# Mutating a nanobody against the sulfur carrier protein ThiS

Target, ThiS from Actinomycetota: MEVRINGDWRTFPDGTTVAGLLEALGTAPRGIAVALDGEVVRRGDWAEVVVPAGARLEILTAVQGG

Starting nanobody (both chains numbered sequentially): QVQLQESGGGLVQAGGSLRLSCAASGSTFNINEMGWYRQAPGKQRELVAVIAIGLTRYADSVKGRFTISRDNAKNTVYLQMDSLRPEDTAVYYCNAHDDGPPEREYWGQGTQVTVSS

The predicted pose of the binder on its target:
Amino acid sequence: MEVRINGDWRTFPDGTTVAGLLEALGTAPRGIAVALDGEVVRRGDWAEVVVPAGARLEILTAVQGG
Amino acid sequence: QVQLQESGGGLVQAGGSLRLSCAASGSTFNINEMGWYRQAPGKQRELVAVIAIGLTRYADSVKGRFTISRDNAKNTVYLQMDSLRPEDTAVYYCNAHDDGPPEREYWGQGTQVTVSS
């Protein structure tokens, strides 16, 4: 299936979860937030939420000032 | 090692507004996701709103009426509740997610919101 991640189209196996997608991208799981089609996916749900074909995924990184 | 303290609940007439606050204290530097849940008598706890690094999500029943925001300097999350309805009556709980290793989830004690018709 194809999914748009931060504006770029990428292809993943059907049934890929948010957690699986982050792993395949090599994205560190800490200090980030993920939204699927404009709505945040709670961290507790990443392993359960399957990314649908054609979805828009946004990955944002926190910048901690201290 | 994170404590959450809710405030701002109370009794309000239908159509009114309330603003809930939840201050996080302790070891908060890995807290990037905070939110509000509610539980009405006889019902299961449900997500109301969540905010994570500027990204948000709302329950369908509150979209357009409730707004979540966060002051990162104060580690405080807010829920502005407008156009309140009797069905919004519930105990509202603050939630925070620590990314650290290990990941941890924290809950506040809850604040009662009662909307009279």

All structures and binding effects here are computed estimates that only experiments could confirm.

## I53L

What happens when CDR2 residue Ile53 becomes its isomer, leucine? Predicted binding is improved. Leu53 keeps isoleucine's contacts with the target's Ile32, Ala33, Thr61 and Ala62 and adds Leu60, so its shape may suit this largely hydrophobic patch better. The variant becomes the template, the design on which further mutations are made.

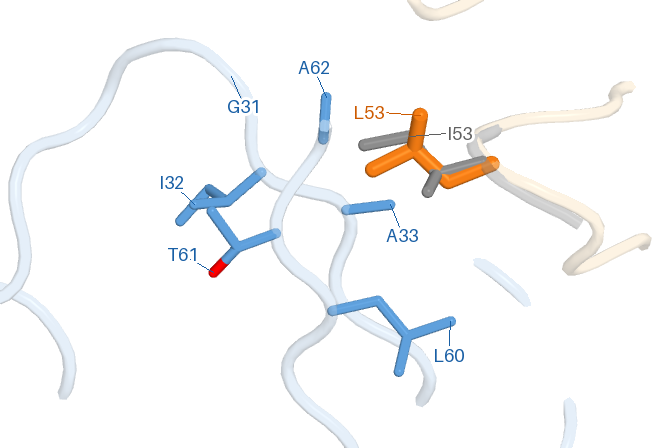
I53L beside target Ile32, Ala33 and Leu60, with the old side chain gray, the new one orange and target residues blue. Each close-up shows one of several predicted models, with close polar atoms joined by dashes; the text counts only contacts that most of the models share.

## L55Q, D99N and G100S

How do glutamine in CDR2 and asparagine and serine in CDR3 fare together? The calculation strongly disfavors them and finds no reliable pose. In the template, Leu55 rests on target Ala33, Ala35 and Leu60, Asp99 forms a salt bridge with target Arg43, and Gly100 only grazes the target. Losing a hydrophobic side chain and a negative charge could both matter. The template stays.

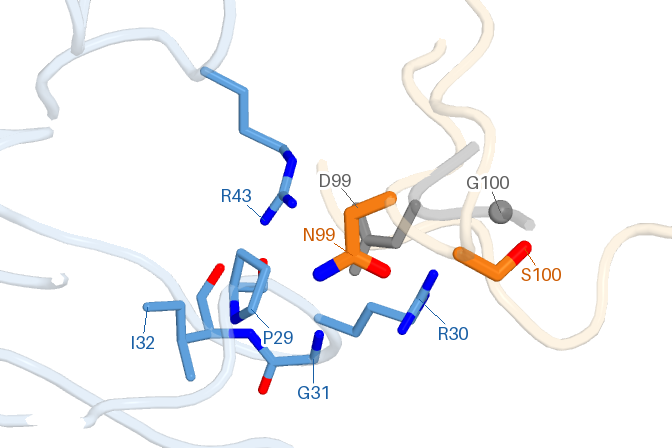
D99N and G100S laid onto the template's pose, near target Arg30, Gly31 and Arg43.

## H97L, D99E and E103D

What if CDR3 takes a leucine while two of its acids trade lengths? This is expected to help, and all three mutations join the template. Leu97 lies against target Arg43, giving up histidine's hydrogen bond to it. Glu99 preserves aspartate's salt bridge to that arginine and its hydrogen bond to the target's Gly31 backbone. Asp103 also keeps its bridge and now packs against Arg43.

Arginine has a hydrocarbon stem and a charged tip, so one leucine and two acids plausibly complement it, though no single mutation can be credited.

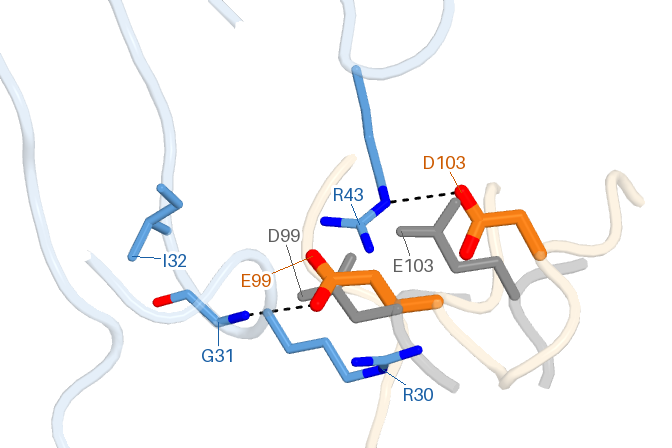
D99E and E103D near target Arg30, Gly31 and Arg43.

## E99L

Can leucine stand in for Glu99? Predicted binding is sharply reduced. Leu99 still touches target Arg43 but loses the salt bridge, the hydrogen bond to target Gly31 and the contact with target Arg30. This single mutation suggests that the carboxylate supplies something packing cannot. Glu99 is kept.

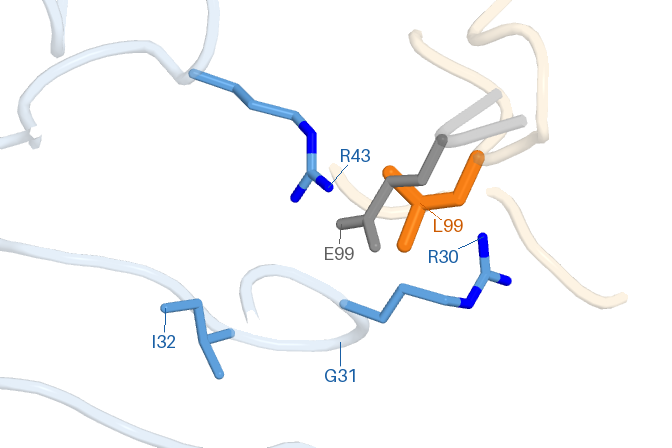
E99L beside target Arg30, Gly31 and Arg43.

## N32L, M34E and R57K

What comes of pairing two CDR1 mutations with lysine in CDR2? The combination is expected to hurt badly and is dropped. Leu32 gains firmer contact with target Gly31, while Lys57 retains target Glu39 but loses Val40. Elsewhere, the nanobody's Asp103 parts from target Arg43. Position 34 makes no lasting target contact, but it usually faces a nanobody's core, where a charge could disturb the fold.

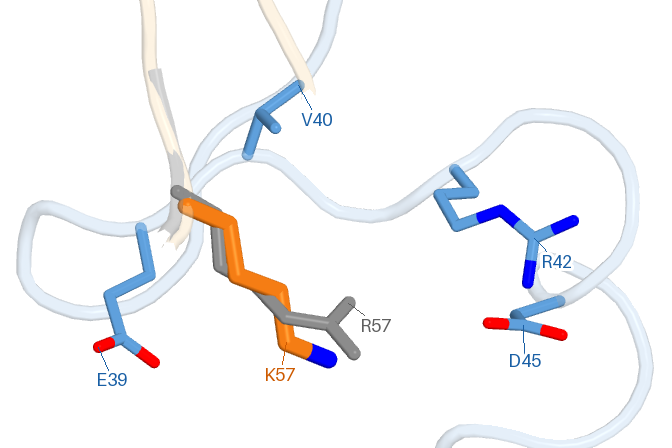
R57K near target Glu39 and Val40.

## R57E

What does reversing the charge at position 57 do? It is heavily disfavored by the calculation. Arg57 lies along the target's Glu39 and Val40, whereas Glu57 puts a negative charge close to Glu39. Repulsion is the likely cause, and the template is retained.

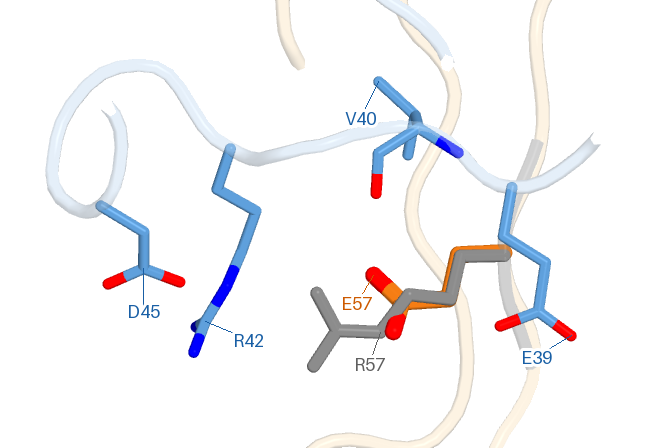
R57E beside target Glu39 and Val40.

## F29D, A52V and R57K

How does Lys57 fare alongside aspartate in CDR1 and valine in CDR2? Predicted binding is improved, making this the new template. Ala52 scarcely reached target Ala33 and Val40, but the larger Val52 packs against both. Asp29 loses phenylalanine's faint contact with target Gln64, and Lys57 again touches only target Glu39.

Filling a hydrophobic gap is a plausible explanation, although A52V is not tested alone. Lys57 can evidently be accommodated, which points to N32L or M34E in the earlier setback.

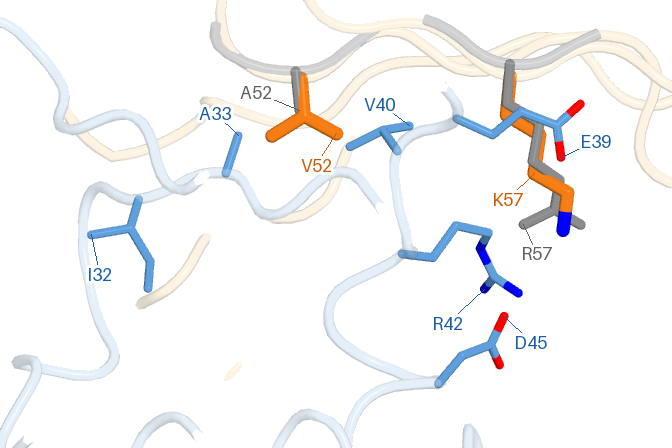
R57K and A52V near target Ala33, Glu39 and Val40.

## V50F, V52I and L53I

What if CDR2 grows at positions 50 and 52 and returns to Ile53? The calculation strongly disfavors this variant, so the template stands. Phe50 adds contact with target Val40, Ile52 with target Arg42, and Ile53 with target Thr61. However, the nanobody's Thr56 and Glu33 lose their hydrogen bonds to the backbone of target Val40 and Arg43, respectively. The extra bulk may hold the surfaces apart.

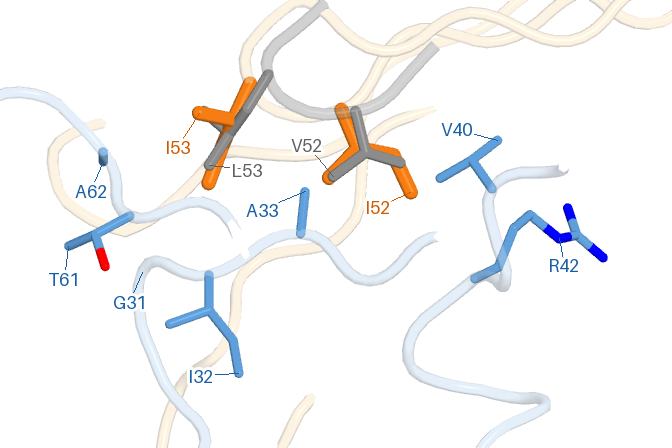
L53I and V52I near target Ile32, Ala33, Val40 and Arg42.

## E105M

What does methionine do in place of CDR3's Glu105? Predicted binding is essentially unchanged. Met105 makes no persistent contact, and target Arg42 loses its salt bridges to both Glu105 and the nanobody's Glu33. These bridges appear dispensable, perhaps because water competes well for exposed charges. With nothing gained, Glu105 stays.

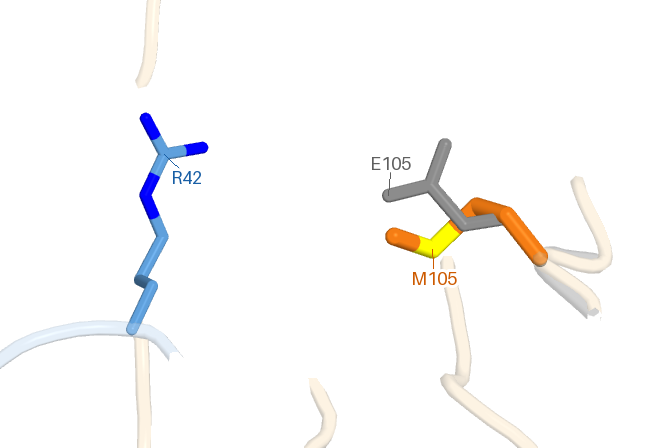
E105M near target Arg42.

## T56N, K57I and E99Q

How do three neutral replacements across CDR2 and CDR3 perform? They are expected to hurt greatly, and no dependable pose emerges. The template's Thr56 bonds to target Val40 through its backbone, which asparagine could in principle do too. The likelier costs are the lost charges of Lys57, beside target Glu39, and Glu99, beside target Arg43. None of the three is kept.

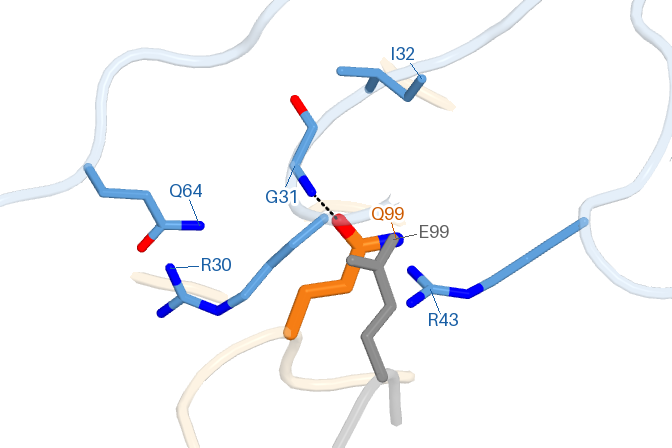
E99Q near target Arg30, Gly31 and Arg43.

## E33Y, L55W and L97E

What is the effect of aromatics in CDR1 and CDR2 with another acid in CDR3? Predicted binding is greatly reduced, with the pose left uncertain, and the variant is set aside. Tyr33 cannot reproduce glutamate's salt bridge to target Arg42, and Trp55 may overfill leucine's place on the target's hydrophobic patch. Glu97 might attract target Arg43, but it could also repel the nanobody's Glu99 and Asp103.

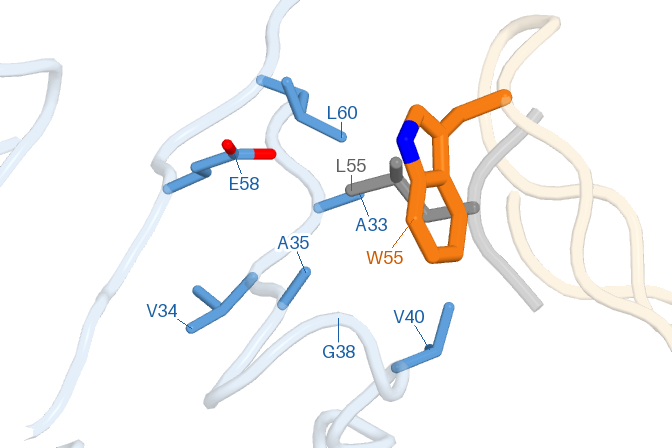
L55W near target Ala33, Ala35, Val40 and Leu60.

## L55D, K57N and L97Y

What follows when these three positions take aspartate, asparagine and tyrosine? The set is strongly disfavored by the calculation, which cannot place the nanobody with confidence. Asp55 would bring a charge to a hydrophobic surface, Asn57 removes the positive charge near target Glu39, and Tyr97 adds bulk beside target Arg43. Any of these could be responsible. The template carries on.

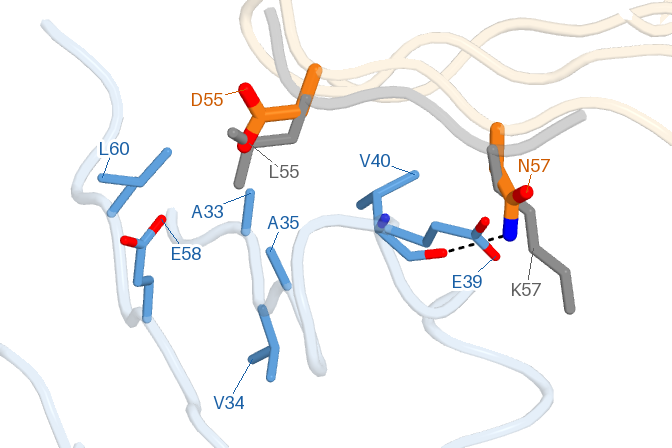
L55D and K57N near target Ala35, Glu39, Val40 and Leu60.

## Y58W, L97F and D103Y

How do one larger ring in CDR2 and two new rings in CDR3 fare? They are expected to hurt considerably and are not adopted. Trp58, like tyrosine, only brushes target Glu39, and Phe97 maintains the contact with target Arg43. Tyr103 lies against target Arg30 and Arg43 but forfeits aspartate's salt bridge. The nanobody's Glu99 and Pro101 also lose interactions with Arg30, suggesting that the rings displace the loop.

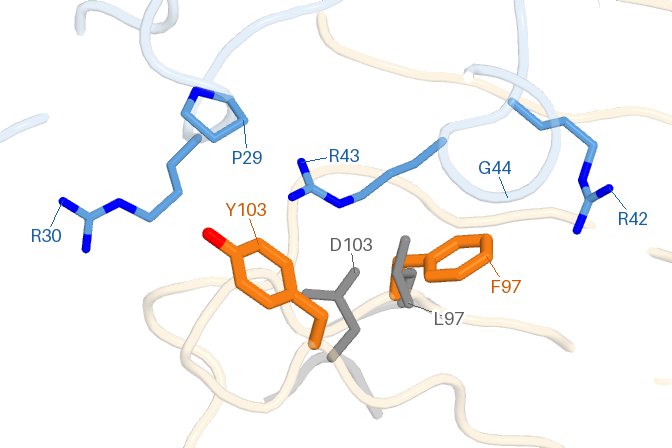
D103Y and L97F near target Arg30 and Arg43.

## E99T, P101D and E105Y

What if CDR3 exchanges two glutamates for threonine and tyrosine, and its proline for aspartate? Predicted binding is steeply reduced, leaving the template in place. Thr99 keeps only a backbone hydrogen bond to target Arg30, and Asp101 loses most of proline's contact with that residue. Tyr105 trades the bridge to target Arg42 for a hydrogen bond to the target's Gly44 backbone. Given the results of E105M and E99L, position 99 is the leading suspect.

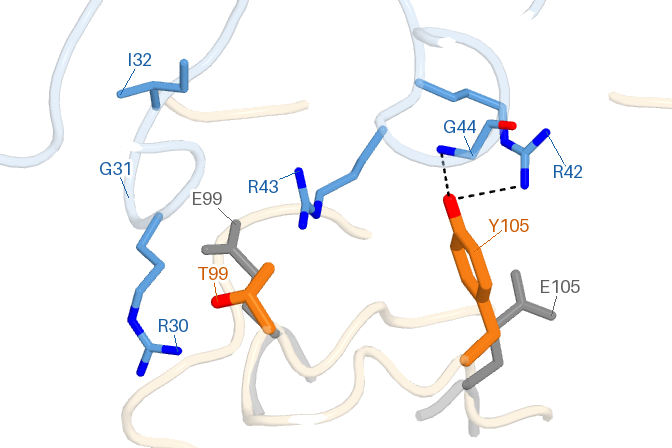
E99T and E105Y near target Arg30, Arg42, Arg43 and Gly44.

## E99K

What does a positive charge do at position 99? The calculation disfavors it by a wide margin. Lys99 makes backbone hydrogen bonds with target Gly31 and Arg43, but the salt bridge is gone and its charge now lies near two target arginines, Arg30 and Arg43. The new contacts apparently cannot compensate, so Glu99 remains.

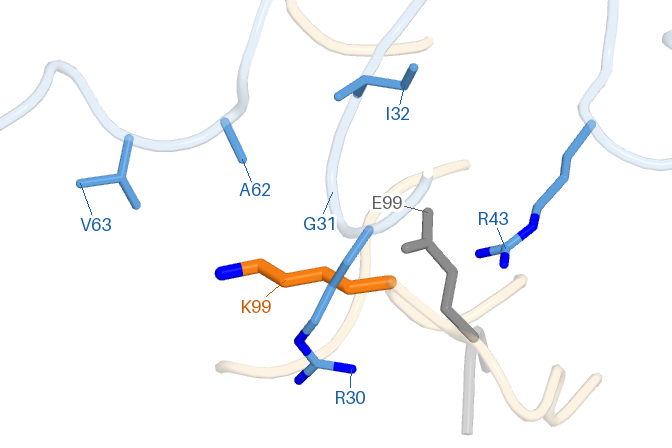
E99K near target Arg30, Gly31 and Arg43.

## K57R, E99D and D103E

What happens when three charged positions return to their starting residues? This is expected to hurt substantially, and the template is retained. Both acids still form salt bridges with target Arg43. However, Arg57 only skims target Glu39, position 99 loses its backbone bond to target Arg30, and the nanobody's Glu105 loses its bridge to target Arg42. These modest shifts do not fully explain the drop, but side-chain length may matter even when charge is conserved.

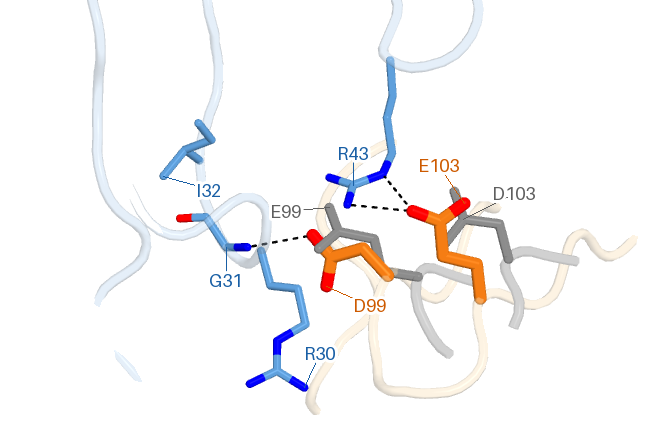
E99D and D103E near target Arg30, Gly31 and Arg43.

## What the predictions favor against ThiS

The best design carries F29D, A52V, I53L, R57K, H97L, D99E and E103D. It has a confidently modelled interface, and its predicted binding is much improved over the start.

Final nanobody: QVQLQESGGGLVQAGGSLRLSCAASGSTDNINEMGWYRQAPGKQRELVAVIVLGLTKYADSVKGRFTISRDNAKNTVYLQMDSLRPEDTAVYYCNALDEGPPDREYWGQGTQVTVSS

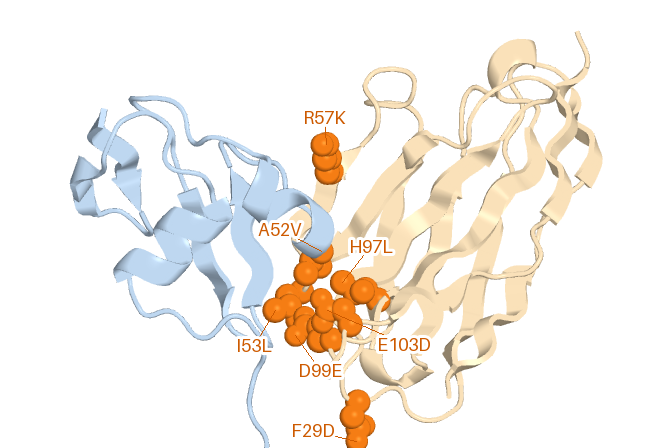
The final complex, with the target pale blue, the nanobody pale orange and side chains that differ from the start as orange spheres.

Around the target's Arg43, the predictions favor Glu99 and Asp103 for the charged tip, with Leu97 alongside. The evidence is strongest at position 99, where every variant lacking an acid is disfavored. The salt bridge from Glu105 to target Arg42 seems to matter much less.

On the target's hydrophobic patch of Ile32, Ala33, Ala35, Val40 and Leu60, the predictions favor moderate aliphatic side chains: Val52, Leu53 and Leu55. These leave room for Thr56 to pair with the target's backbone. Near target Glu39, they favor a positive residue at position 57, supported by the framework's Lys63.

The clearest things to avoid are leucine or lysine at position 99 and an acid at position 57. Added bulk at the interface and polar replacements for Leu55 also look unfavorable, although that evidence comes only from combined mutations.